The target was TusC from Pasteurellaceae, a subunit of a sulfurtransferase complex. Its binding site combined the edge of the C-terminal strand with a neighboring helix, charged at one end and nonpolar at the other.

Target sequence: MIKLAFIFRQAPHGSSISREGLDALLAATAFCNEDEIAVFFLEDGVFNLLNQQKPEIILQKDFISTFKLLDLYEIEQRYICRQSCEKYQLNSQDFIISCQKIDRTLLLQKLNQAEKILTF

Starting minibinder, 65 residues: MRRFTEPYRTKRGVFRIEAESDDDDPRIFRARIEWEGGDDPDDPSVISEYKKAIELFLKRFLALN

Modelled complex:
């Protein structure tokens, strides 16, 4: 069951939109159980999860570390669009947290089950 | 399209959270959170009010029919 879904569609560079979304996502645990919250990454939003252990990506360390807070908050319903990953040639080993890679069709079906949705 | 604006006023400025629904699916809102103040947004007192503003927005958003 998904009471509140968060969609991340934009890369972290060039704006504060992904930070705003993450802050709202973490605050939502005050109003919803962690198992009622789902997080979806698609399109450029997949870049929010890139592994900062690569030397050339150090500039985003603080932001990427912040998304690791999903583990601490025990938000386990995390989905990433397979087609978006393929478009950018990203593998799950590149990501700072685990996400279930699913087809866009299944992602949209899960979103259709959510009561409310915020997109960033 | 539905529009939902949640201003949270403080002595140091206003946090403005604006959410607009998608034309195709009214459950989907795109939201932005803006600080309209002269003070540094990284000031601890501003950050504390930012968290309160987000919580107020979420409480009202989740209560929408």
């Amino acid at each position: 069951m998904i009471k509140l879904a968060f969609i991340f569609r934009q890369a972290p560079h060039g704006s504060s939109i992904s930070r705003e979304g993450l802050d709202a996502l973490l605050a939502a645990t005050a109003f919803c159980n962690e198992d009622e919250i789902a997080v979806f990454f698609l399109e450029d939003g997949v870049f929010n999860l890139l592994n900062q252990q690569k030397p050339e990506i150090i500039l985003q360390k603080d932001f990427i570390s912040t998304f690791k807070l999903l583990d601490l908050y025990e938000i386990e319903q995390r989905y990433i669009c397979r087609q978006s990953c393929e478009k950018y040639q990203l593998n799950s080993q590149d990501f700072i947290i685990s996400c279930q890679k699913i087809d866009r069709t299944l992602l949209l079906q899960k979103l259709n089950q959510a009561e409310k949705i915020l997109t960033f | 399209m539905r529009r939902f604006t949640e201003p949270y006023r403080t002595k140091r400025g206003v946090f403005r959270i604006e959410a607009e629904s998608d034309d195709d699916d009214p459950r989907i809102f795109r939201a932005r959170i803006e600080w309209e103040g002269g003070d540094d947004p990284d000031d601890p007192s501003v950050i504390s009010e930012y968290k309160k503003a987000i919580e107020l927005f979420l409480k009202r958003f989740l209560a929408l029919n």

The binder's third strand paired with target I117 and T119, while its helix lay across target D23, A24, A27, A28, F31 and L118. Below, target residues are always marked as such, and all others are the binder's. Every structure and outcome here reflects a computed prediction of the interface, with nothing measured at the bench.

## Mutant 1

R30T/K52E/F57W/L64S performed about as well as the start in silico and was not kept. Threonine 30 removed a positive charge near target R9 but lost most of the packing on target T119. W57 still rested on target L118, S64 added a hydrogen bond to target K116, and position 52 made no lasting contact. Gains and losses may have cancelled.

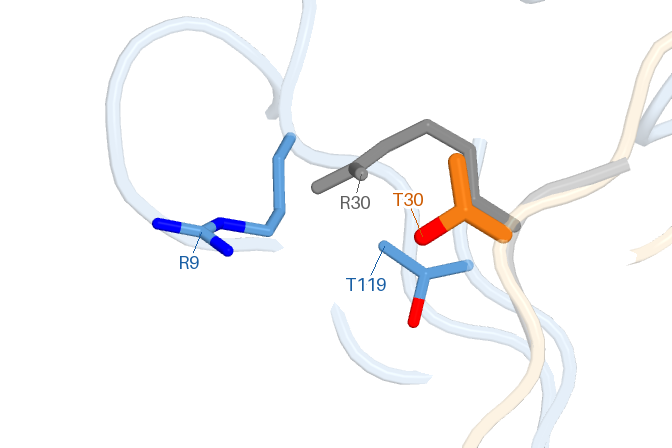
R30T beside target R9 and T119, with the old side chain gray, the new one orange and target residues blue. Only one of the repeated predictions is pictured each time, with dashes for its possible hydrogen bonds; the discussion ignores those that don't recur across predictions.

## Mutant 2

F29L/A31T/R32K/L58V was expected to be a far weaker binder. On the strand, L29 added packing against target L118 and T31 stayed on target F120, but K32 lost arginine's contact with target I17 and its salt bridge to target E20. On the helix, the shorter V58 no longer reached target A27.

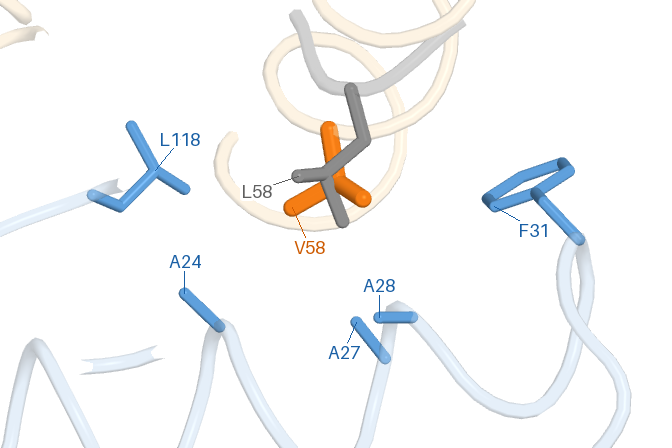
L58V with target A24, A27, A28, F31 and L118.

## Mutant 3

R32K/L58V left the prediction essentially unchanged, so the start remained the working design. The salt bridge to target E20 and the contact with target A27 disappeared again. That implicated F29L, A31T or both in the previous drop, at least in that combination.

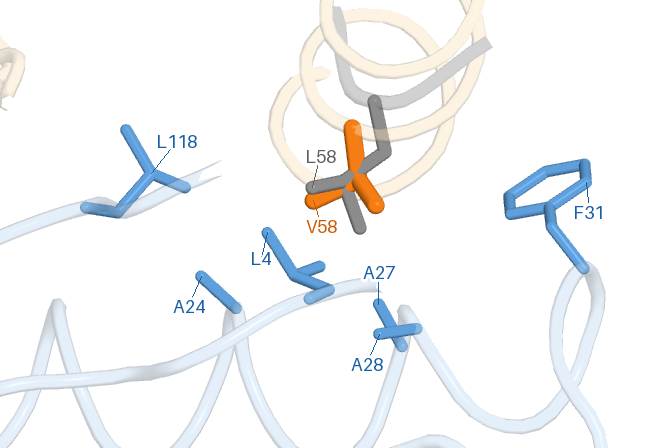
L58V among target L4, A24, A27, A28, F31 and L118.

## Mutant 4

I28T/F29L/R32T/E55V underperformed badly in silico. Three replacements lay in the pairing strand, and the fourth altered a helix residue that had touched target F31. The binder could not be placed reliably, leaving no new contacts to interpret.

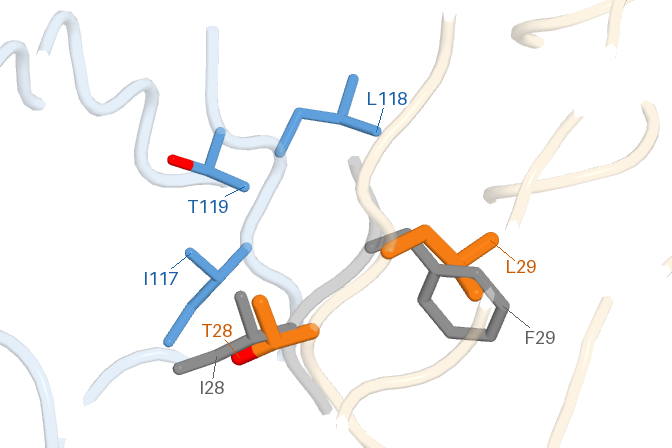
F29L and I28T with target I117, L118 and T119.

## Mutant 5

F29L/K59H was expected to hurt. L29 kept the backbone pairing and touched target L118, and H59 stayed against target F31, although I28 slipped off target T119. Every mutant carrying F29L had fallen behind, suggesting that leucine suited this position poorly, though it was never tested alone.

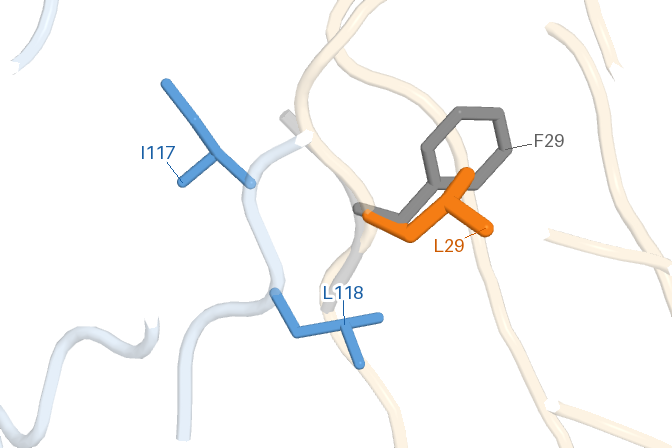
F29L next to target I117 and L118.

## Mutant 6

R27K/D43S/K51H/L64S outperformed the start in silico and became the working design. In the loop before the pairing strand, K27 kept arginine's hydrogen bonds to the backbone of target N112 and A114, and now lay against target E115 and I117. Near the C-terminus, serine 64 offered target K116 a hydrogen bond that leucine's side chain could not. H51 only grazed target D23, and S43 had no steady partner. The changes at 27 and 64 were plausible contributors, but neither was isolated.

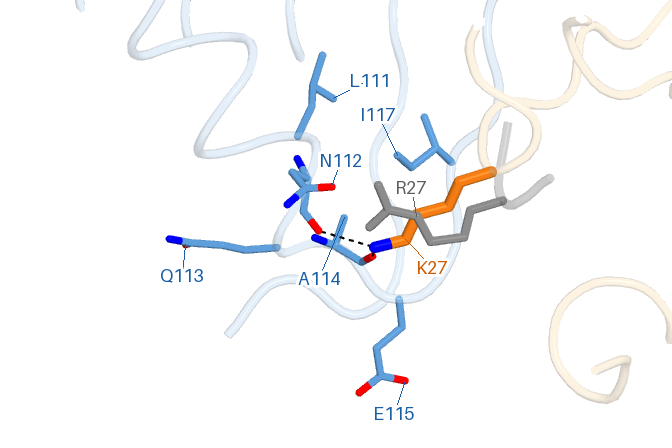
R27K near target N112, A114, E115 and I117.

## Mutant 7

With F29W/F57W, the design was expected to be a stronger binder, and both tryptophans were carried forward. W29 retained the backbone hydrogen bonds to target I117 and T119, and W57 the packing on target L118. Larger rings may have filled the space between strand and helix better, but no new contact explained the gain.

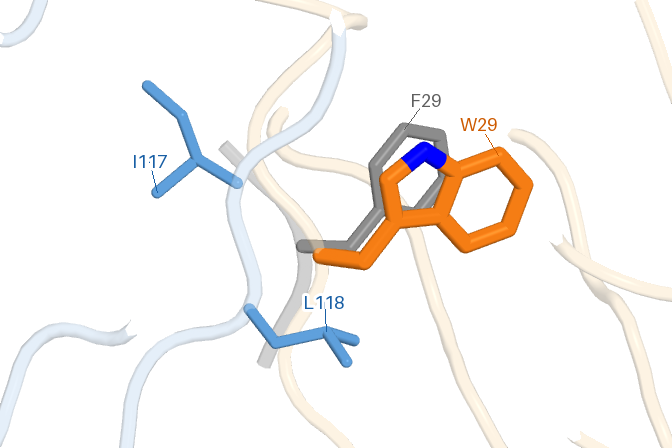
F29W beside target I117 and L118.

## Mutant 8

W29Y/D42K/E55I/S64E greatly underperformed the working design in silico. Loop residue D42 had by now formed a salt bridge with target R19, which the charge reversal abolished. E64 lost both of serine's hydrogen bonds to target K116. Y29 preserved the strand pairing and I55 still met target F31, so the lost polar contacts seemed the likelier cause.

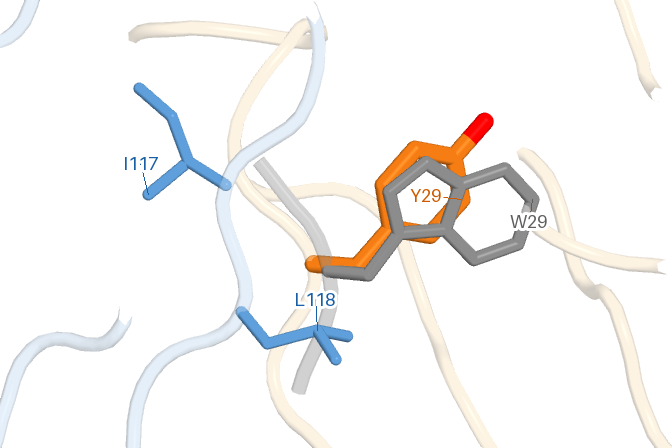
W29Y beside target I117 and L118.

## Mutant 9

On its own, I54L was expected to hurt. Either isomer packed from the helix onto target D23 and A24, yet with leucine present, R32 lost its hold on target I17 and E20. Moving the side chain's branch point may have disturbed the fit of the adjacent strand.

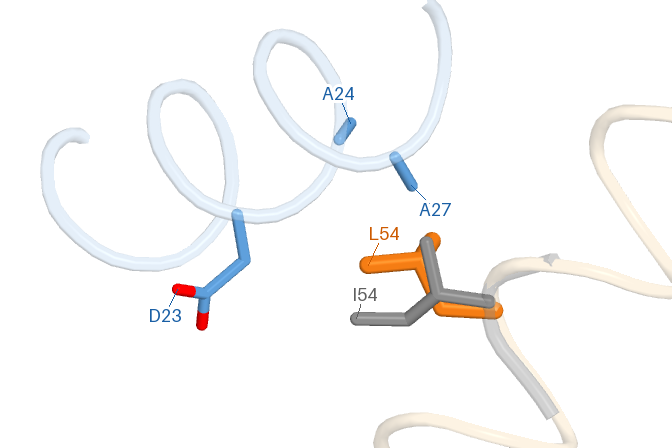
I54L facing target D23, A24 and A27.

## Mutant 10

I28L/S64Q was expected to give a weaker binder. L28 covered target I117 and T119 as isoleucine had, while Q64 kept only the backbone hydrogen bond to target K116. Serine's short hydroxyl was perhaps better placed than the long amide, although losing a strand-favoring, beta-branched residue at 28 could also have mattered.

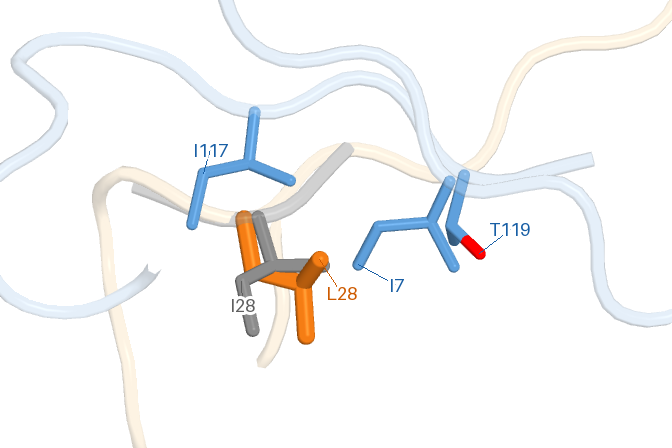
I28L with target I7, I117 and T119.

## Mutant 11

K27W/A31L/L58F/S64I underperformed by a wide margin in silico. F58 reached further, to target L4, F6 and L118, and L31 remained on target F120. However, W27 lost the hydrogen bonds to target N112 and A114, I64 lost the side-chain bond to target K116, and R32 and I33 gave up their polar links to target E20. The added bulk may have pried these anchors loose.

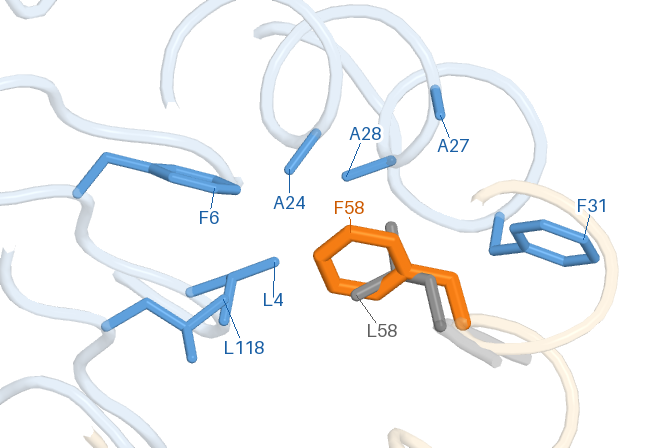
L58F among target L4, F6, A24, A27, A28, F31 and L118.

## Mutant 12

I54L/L62F was expected to hurt severely. L54 kept the same partners, while F62, at the helix's end, added target K3 and C32 to leucine's contacts with target L4 and F31. The drop exceeded that of I54L alone, suggesting that the ring fitted poorly despite touching more.

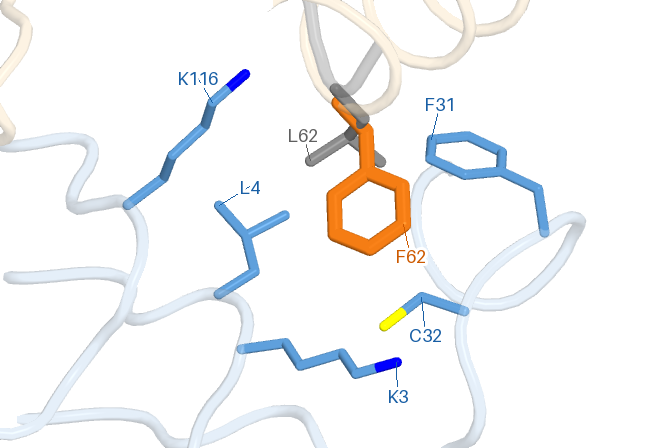
L62F against target K3, L4, F31, C32 and K116.

## Mutant 13

I28V/R32K underperformed in silico. Both strand residues became shorter: V28 held target I117 but lost target T119, and K32 left target I17 and only brushed target E20. Since R32K had been tolerated in mutant 3, either the valine or the changed background may have made the difference.

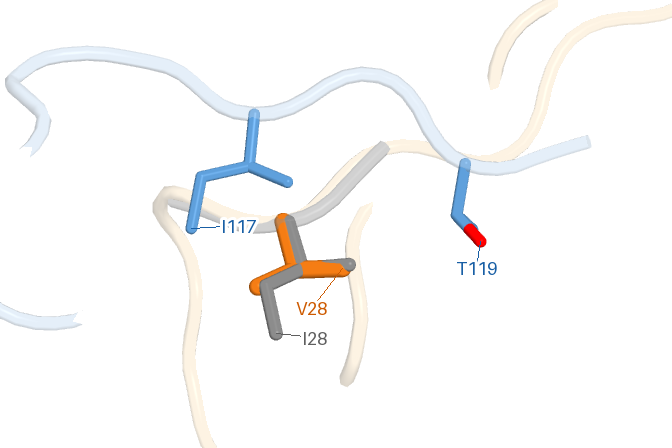
I28V over target I117 and T119.

## Mutant 14

Y50K was expected to help, and it joined the working design. On the helix, tyrosine had packed against target D23 and hydrogen-bonded to it, whereas lysine formed a salt bridge. I54 also gained target A27, and L58 regained target A24. Charge pairing and a snugger helix apparently outweighed lysine's proximity to the positive target R19.

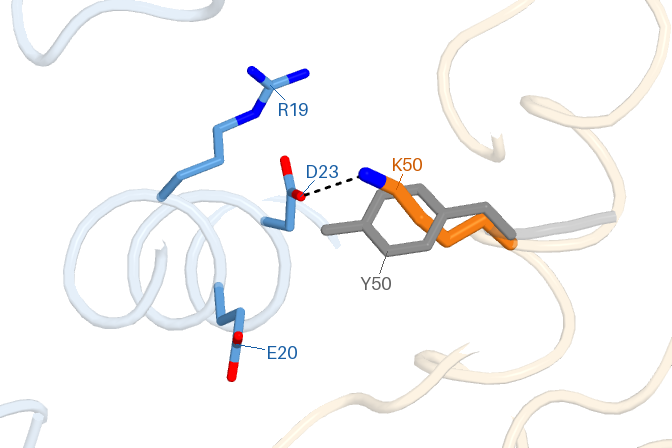
Y50K near target R19, E20 and D23.

## Mutant 15

R30T/R60A was expected to be a much weaker binder. Threonine scarcely reached target T119, on which arginine had rested, and K27 came away from target E115. Position 60 had no steady target contact before or after, so the contacts did not explain any contribution from it.

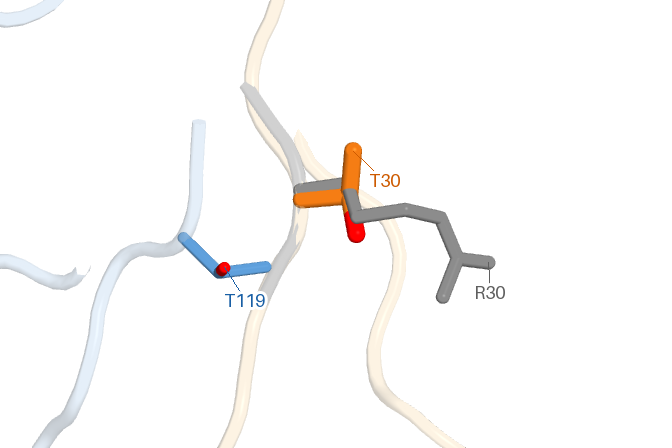
R30T beside target T119.

## Mutant 16

M1G made no appreciable difference in silico and was not retained. Neither residue engaged the target from the N-terminal loop, and the accompanying loss of L58's contact with target A24 seemed to cost little.

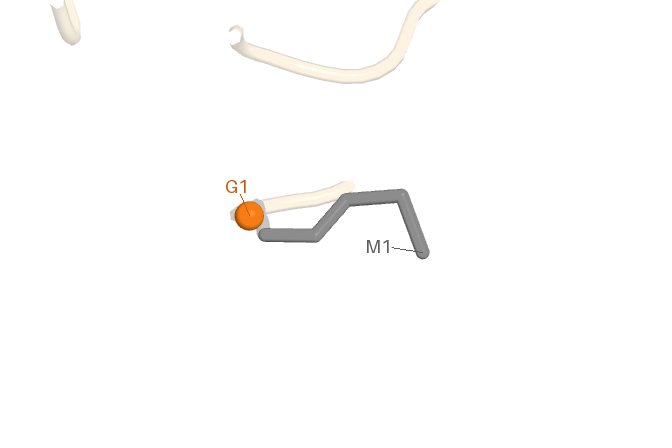
M1G, with no target residue near enough to be drawn.

## Mutant 17

I33L/I54R underperformed heavily in silico. R54 gained salt bridges to target E20 and D23, but no longer packed on target A27. Along the strand, L33 lost the backbone hydrogen bond to target E20, A31 left target F120, and R32 left target I17. The new charge pairs seemingly could not compensate for a loosened strand.

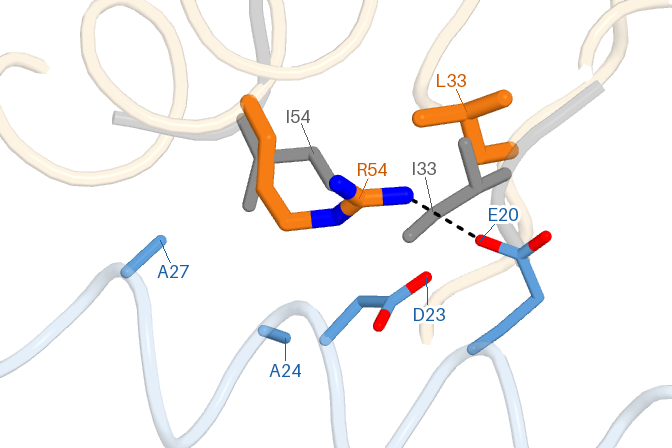
I54R and I33L with target E20, D23, A24 and A27.

## Mutant 18

R30T alone was expected to hurt. Packing on target T119 again faded, as did K27's contact with target E115, suggesting that arginine's long side chain helped seat the strand. The milder drop than in mutant 15 implied that R60A had added to the damage there, while the other replacements or the earlier background may have masked the cost in mutant 1.

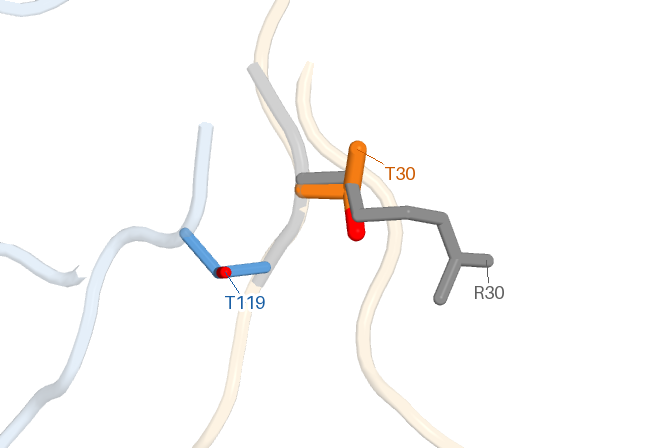
R30T next to target T119.

## What the target wanted

The best design was mutant 14, carrying R27K/F29W/D43S/Y50K/K51H/F57W/L64S. It far outperformed the start in silico, and its interface was predicted with confidence.

Final sequence: MRRFTEPYRTKRGVFRIEAESDDDDPKIWRARIEWEGGDDPDSPSVISEKHKAIELWLKRFLASN

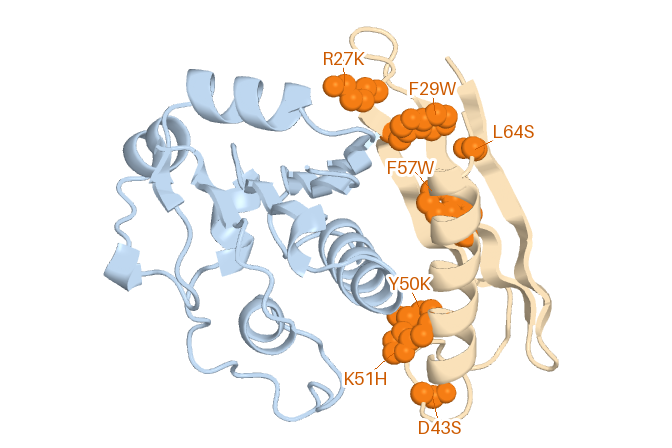
The final complex, with the target pale blue, the binder pale orange and side chains that differ from the start as orange spheres.

The predictions favored a strand paired with target I117 and T119, bearing isoleucine at 28 and a long arginine at 30, with A31 against target F120 and R32 and I33 engaging target E20. Tryptophans at 29 and 57 were favored as a pair. On the helix, the preferred design used medium aliphatic residues at 54, 58 and 62 against the target's alanines and target F31, with W57 and F61 covering target L118.

Around this core, the predictions favored polar anchors, most clearly lysine at 50 opposite target D23. Support for K27 at the backbone of target N112 and A114, D42 at target R19 and S64 at target K116 came only from combined replacements. Leucine at 54 and threonine at 30 were disfavored individually, as were combinations that put leucine at 29, arginine at 54 or phenylalanine at 58 or 62. Extra contacts did not rescue mutants that loosened the strand or its polar anchors.